Side-chain changes in a minibinder against an excinuclease ATPase subunit

The target is an excinuclease ATPase subunit from Burkholderiaceae.

Target sequence: MKTVLRCGLVAAALLASGAVSAADELLTMPIDKALASPDAKSRINPNVKLLFGFNRLDGATDPKPFKTVKRVRRPVSQVPDSAMPTDADLCATVFVQAVQELQQRASQEGSNAVVEIHSNWKNDETASDATYVCAKGSAYIGVALKATVVKASGG

Starting binder: QYLNSIIYSNEDLERMMQLARQSGVPEAVREELERLYDIADDGDDEAFAQFWQLFMQYLPEDYRRMQ

All structures and binding outcomes described here are computed predictions, not measurements.

The first mutant changes the binder by Y2->L and D42->H, and predicted binding stays about the same. Position 2, in the opening loop, loses target P85 but still touches D89. In helix 2, histidine trades a salt bridge to target K67 for a hydrogen bond and keeps the backbone bond to K122, so a polar substitute seems tolerable. The starting binder remains the baseline.

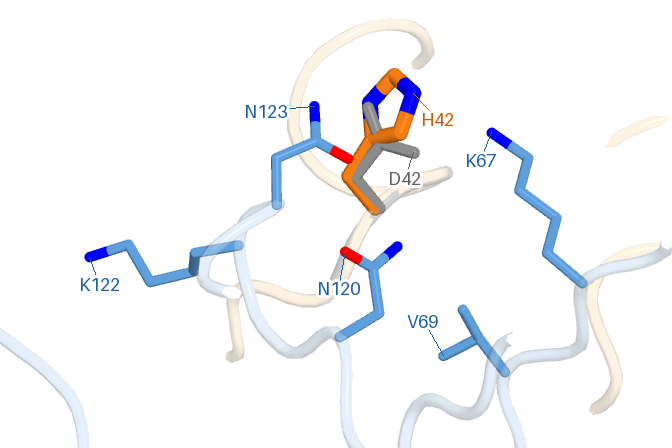
D42->H near target K67, K122 and N123, with the old side chain gray, the new one orange and target residues blue. Throughout, dashed lines are the polar contacts of just the one model drawn; the text counts only contacts that most of the models share.

With L3->F and W52->E, the modelled interaction gets stronger. The tryptophan in helix 3 only grazes target R73 and Y140, whereas glutamate forms a salt bridge with the first and a hydrogen bond with the second. Loop position 3 loses its contacts with target P85 and T93. The new charge pair is a plausible cause, though neither change is tested alone. Both enter the baseline.

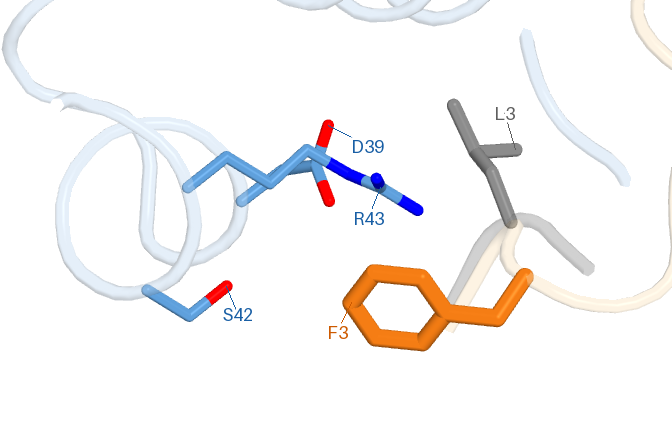
L3->F near target D39, S42 and R43, with the old binder laid onto the new pose.

Combining L13->D with E46->Q makes predicted binding much weaker. Aspartate in helix 1 gains a salt bridge to target R71, but glutamine in helix 3 gives up the hydrogen bonds to target S138. The binder shifts, and its Y8 loses a backbone bond to R71. An added charge pair evidently need not improve the whole interface.

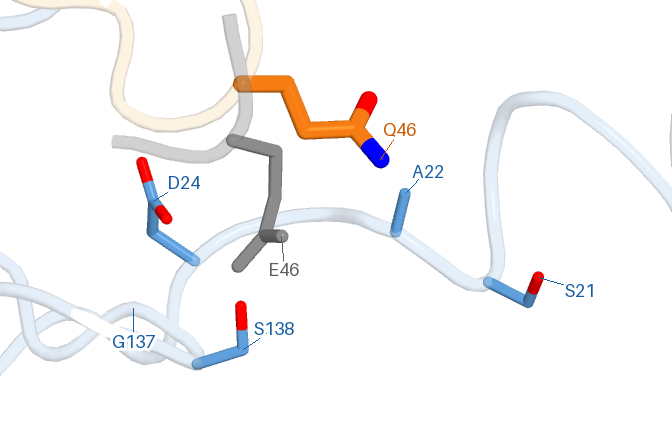
E46->Q near target A22, D24 and S138.

The pair D41->V and E46->T weakens the modelled interaction. Position 41, in helix 2, only brushes target V69 with either residue. Threonine at 46 escapes the like charge of target D24 but loses the hydrogen bonds to S138, which may be worth more than that relief.

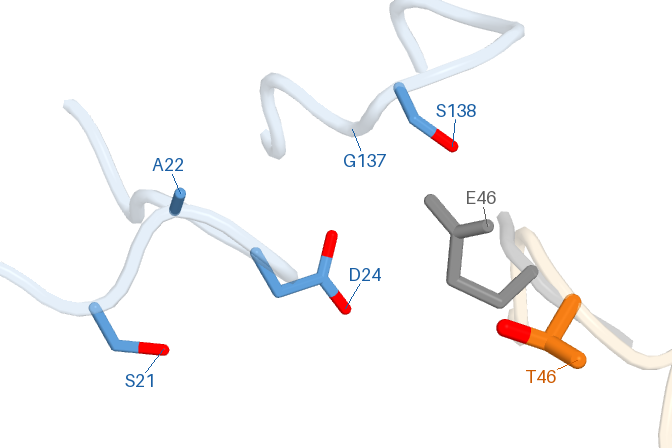
E46->T beside target D24, G137 and S138.

Y2->F leaves predicted binding essentially unchanged. The tyrosine now just reaches target A83, and phenylalanine finds no lasting partner, so the hydroxyl appears to contribute little. The baseline keeps tyrosine.

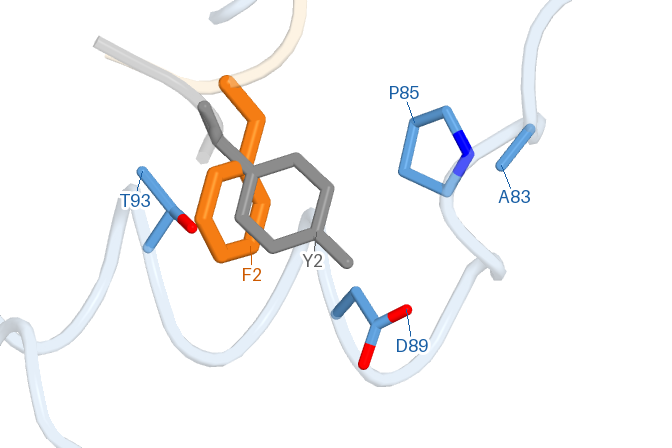
Y2->F with target A83, P85 and D89.

After I7->E, the modelled interaction is much weaker. This loop isoleucine lies against target K70, R71, V72 and Q97. Glutamate retains only Q97, to which it hydrogen-bonds. The site probably needs a nonpolar group against the target strand, despite the positive residues nearby.

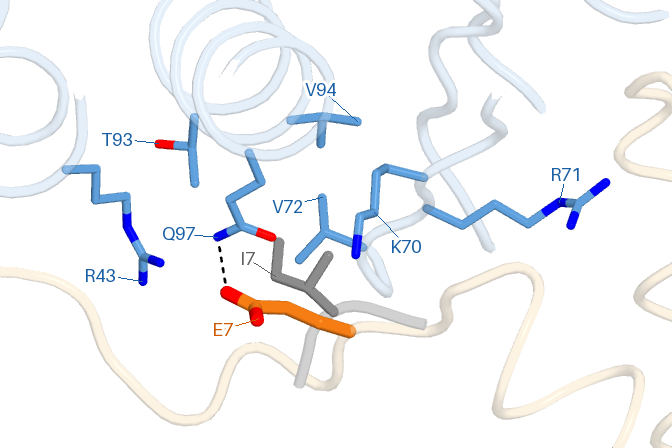
I7->E among target K70, R71, V72 and Q97.

The mutant G43->Y shows far weaker predicted binding. The glycine, in the loop between helices 2 and 3, sits just within reach of target V69, R71, W121 and K122. Tyrosine presses against V69, W121, K122 and A144, but the binder moves and its D42 loses bonds to target K67, K122 and N123. The ring seems to make room for itself at its neighbour's expense.

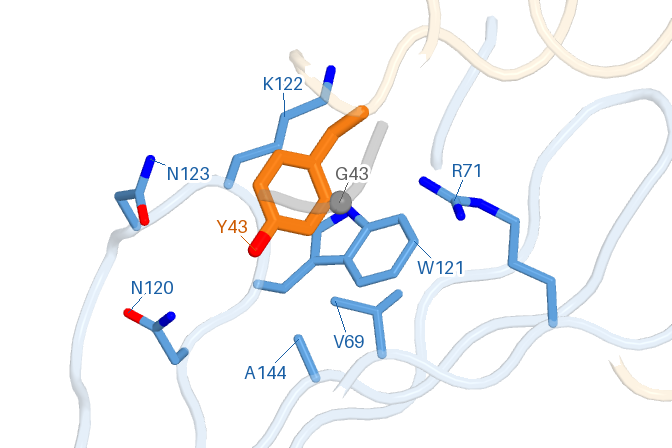
G43->Y among target V69, W121, K122 and A144.

When D41->M accompanies G43->F, predicted binding is much weaker. The binder cannot be placed reliably, so there are no new contacts to interpret. Crowding at 43 would agree with the tyrosine result, although the methionine may contribute.

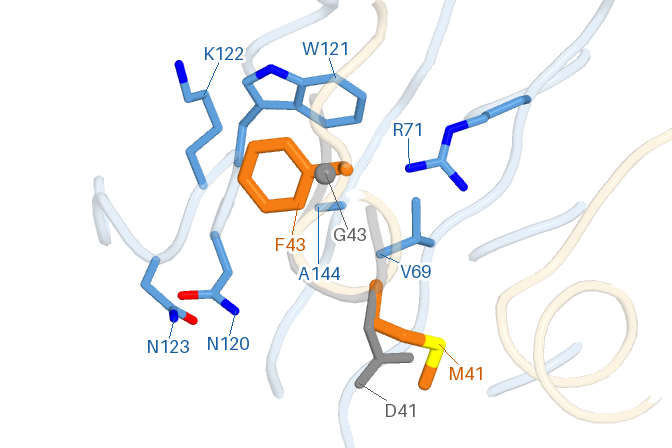
G43->F and D41->M near target V69, W121 and K122, with the mutant laid onto the earlier pose.

D44->R together with E52->S greatly weakens the modelled interaction. In the baseline, loop residue D44 forms a salt bridge with target K122, and E52 forms one with target R73. The mutant has no dependable bound arrangement. Removing both acids and adding a positive charge near a lysine is a likely reason, but the two effects cannot be separated.

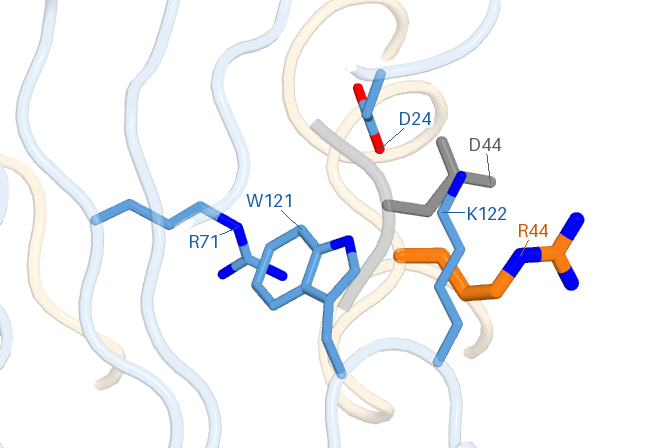
D44->R near target D24, W121 and K122.

For Y2->H with E11->Y, predicted binding is weaker. Histidine makes no stable contact. E11, in helix 1, pairs with target R105 despite the nearby E101, whereas tyrosine engages target R71, R73 and Y140 instead. Binder D45 also loses hydrogen bonds to target D24 and G137, and the new contacts apparently fail to repay these losses.

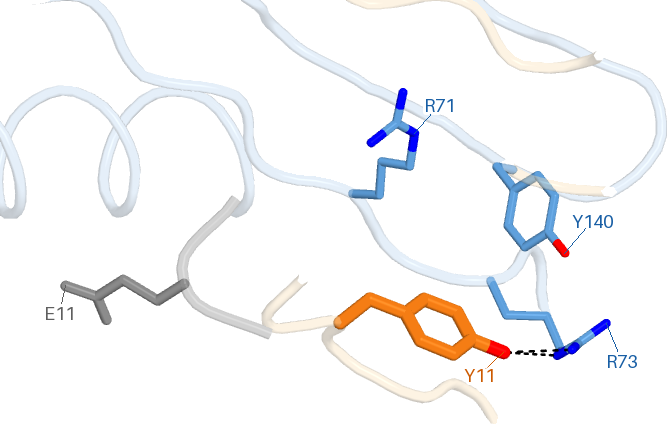
E11->Y near target R71, R73 and Y140, with the old binder laid onto the new pose.

A mutant carrying N10->M and D42->F has a much weaker modelled interaction. N10, in helix 1, normally pairs its backbone with target V69, while D42 bonds to target K67, K122 and N123. No trustworthy complex emerges. Unlike histidine, phenylalanine cannot hydrogen-bond to K67 through its side chain, which may matter, as may the change at 10.

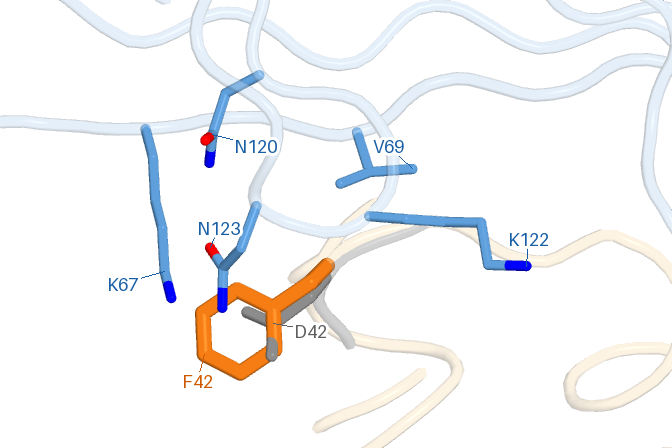
D42->F beside target K67, K122 and N123.

Y2->R plus G43->E leaves predicted binding far weaker. Both original residues touch the target only lightly, and the mutant's placement is uncertain. Since position 2 tolerates several other residues, suspicion falls on losing the glycine, whose small size or backbone freedom may be needed.

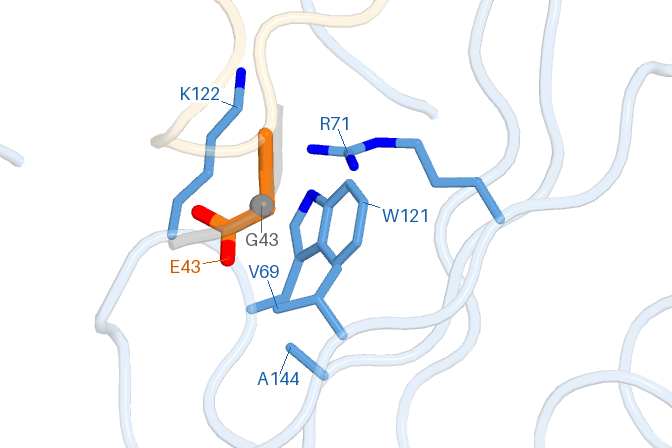
G43->E among target V69, R71, W121 and K122.

With D45->N, predicted binding is much stronger. The aspartate in helix 3 forms a salt bridge with target R71 but also lies against the negative D24. Asparagine hydrogen-bonds to both, stays against target W121 and Y140, and exchanges a bond to the backbone of G137 for bonds to those of A135 and Y140. A neutral amide probably suits this mixed site because it removes repulsion and can donate hydrogen bonds as well as accept them. The change joins the baseline.

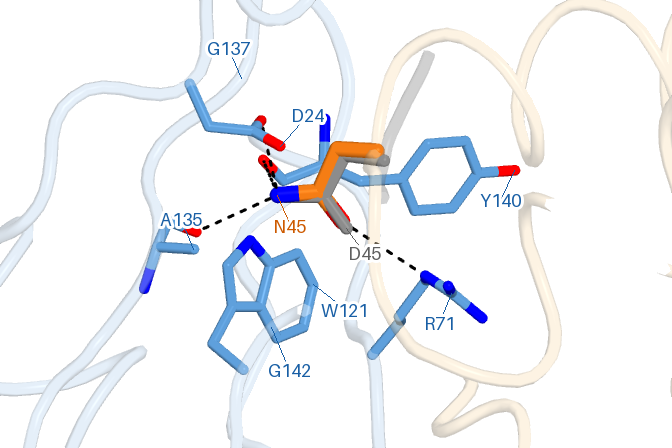
D45->N among target D24, R71, W121, A135 and Y140.

On this baseline, Y2->F makes no appreciable difference to the modelled interaction. Neither ring holds a steady contact with the target, and the change is not kept.

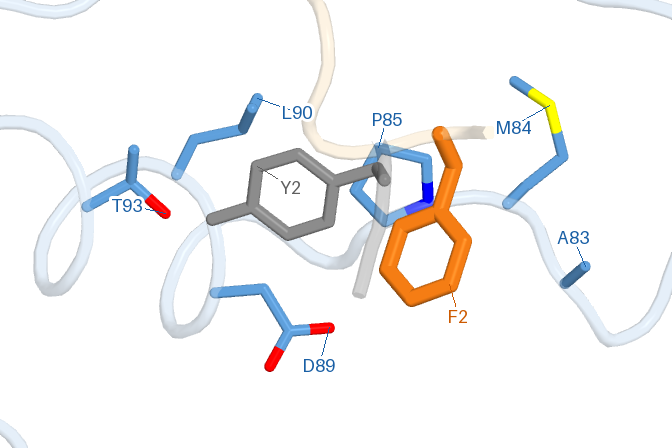
Y2->F with target P85, D89 and T93.

Pairing Y2->F with D41->S strengthens predicted binding. Because Y2->F alone is neutral, the serine is the likelier cause. The contacts do not explain the gain: position 2 remains free of the target, and position 41 still only skims target V69. Both changes are carried forward.

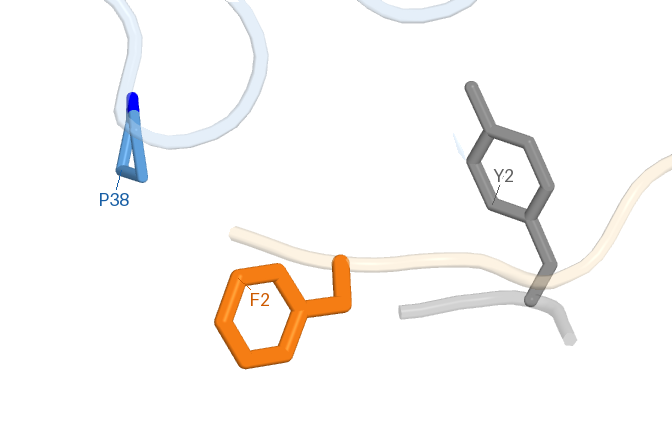
Y2->F near target P38, with the old binder laid onto the new pose.

Under Y8->F, the modelled interaction holds about level. Either loop residue bonds through its backbone to target R71 and rests against Y140, and neither contact appears to need the hydroxyl. The baseline retains Y8.

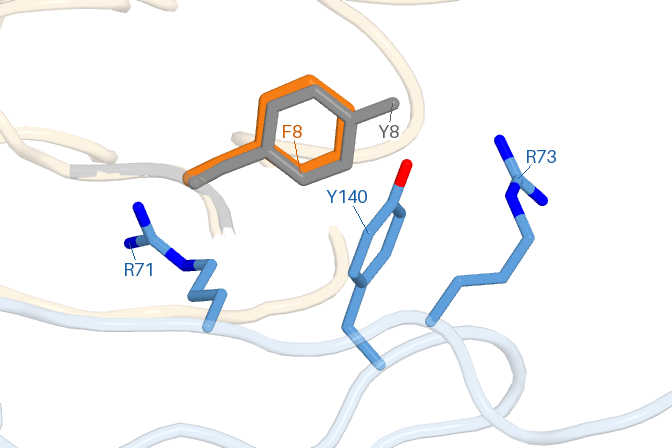
Y8->F beside target R71, R73 and Y140.

The changes I7->N and E46->I make the modelled interaction much weaker. Asparagine loses the close fit against target K70, V72 and Q97. Isoleucine at 46 touches target A22 and A23 but forfeits the hydrogen bonds to S138. Both losses echo earlier mutants, and either could contribute.

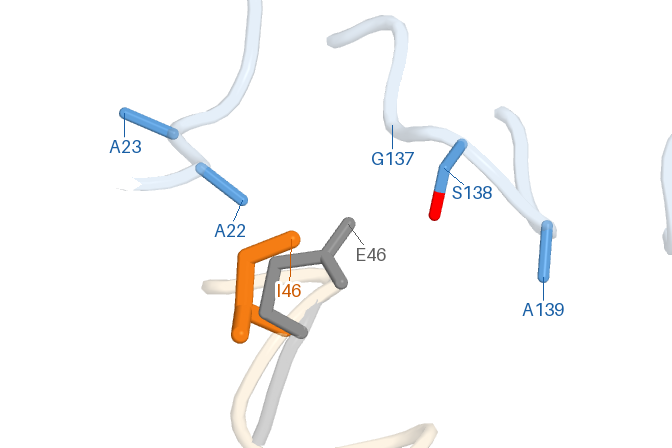
E46->I near target A22, A23 and S138.

F3->I gives about the same predicted binding. In this baseline the phenylalanine lies against target P85, L90 and T93, while isoleucine makes no lasting contact, suggesting that this patch adds little. F3 stays.

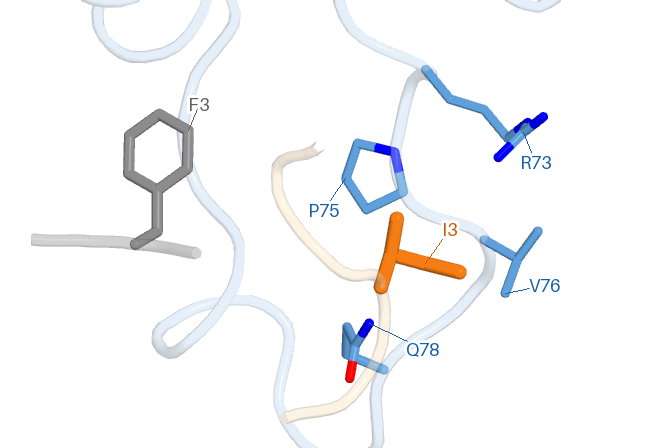
F3->I near target R73, P75 and V76, with the old binder laid onto the new pose.

The best design carries Y2->F, L3->F, D41->S, D45->N and W52->E, and its predicted binding is much stronger than that of the starting binder.

Final binder: QFFNSIIYSNEDLERMMQLARQSGVPEAVREELERLYDIASDGDNEAFAQFEQLFMQYLPEDYRRMQ

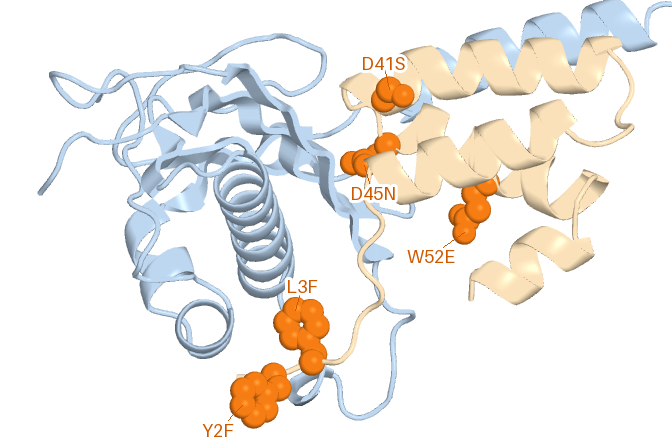
The whole final complex, with the target pale blue, the binder pale orange and side chains that differ from the start as orange spheres.

The predictions favor a binder that pairs its backbone at positions 8 and 10 with target R71 and V69, and lays a nonpolar side chain at 7 against the same strand. At 45 they favor a neutral amide between target D24 and R71, and at 43 a glycine. Acids at binder positions 11, 42, 44 and 52 complement target R105, K67, K122 and R73, respectively, and glutamate at 46 bonds to target S138, although the evidence for these comes from paired changes. Serine appears preferable to aspartate at 41, while positions 2 and 3 are comparatively permissive.

The changes to avoid, by the same predictions, are polar residues at 7, bulky or charged residues at 43, and replacements that gain new contacts at the cost of the established network of hydrogen bonds and salt bridges.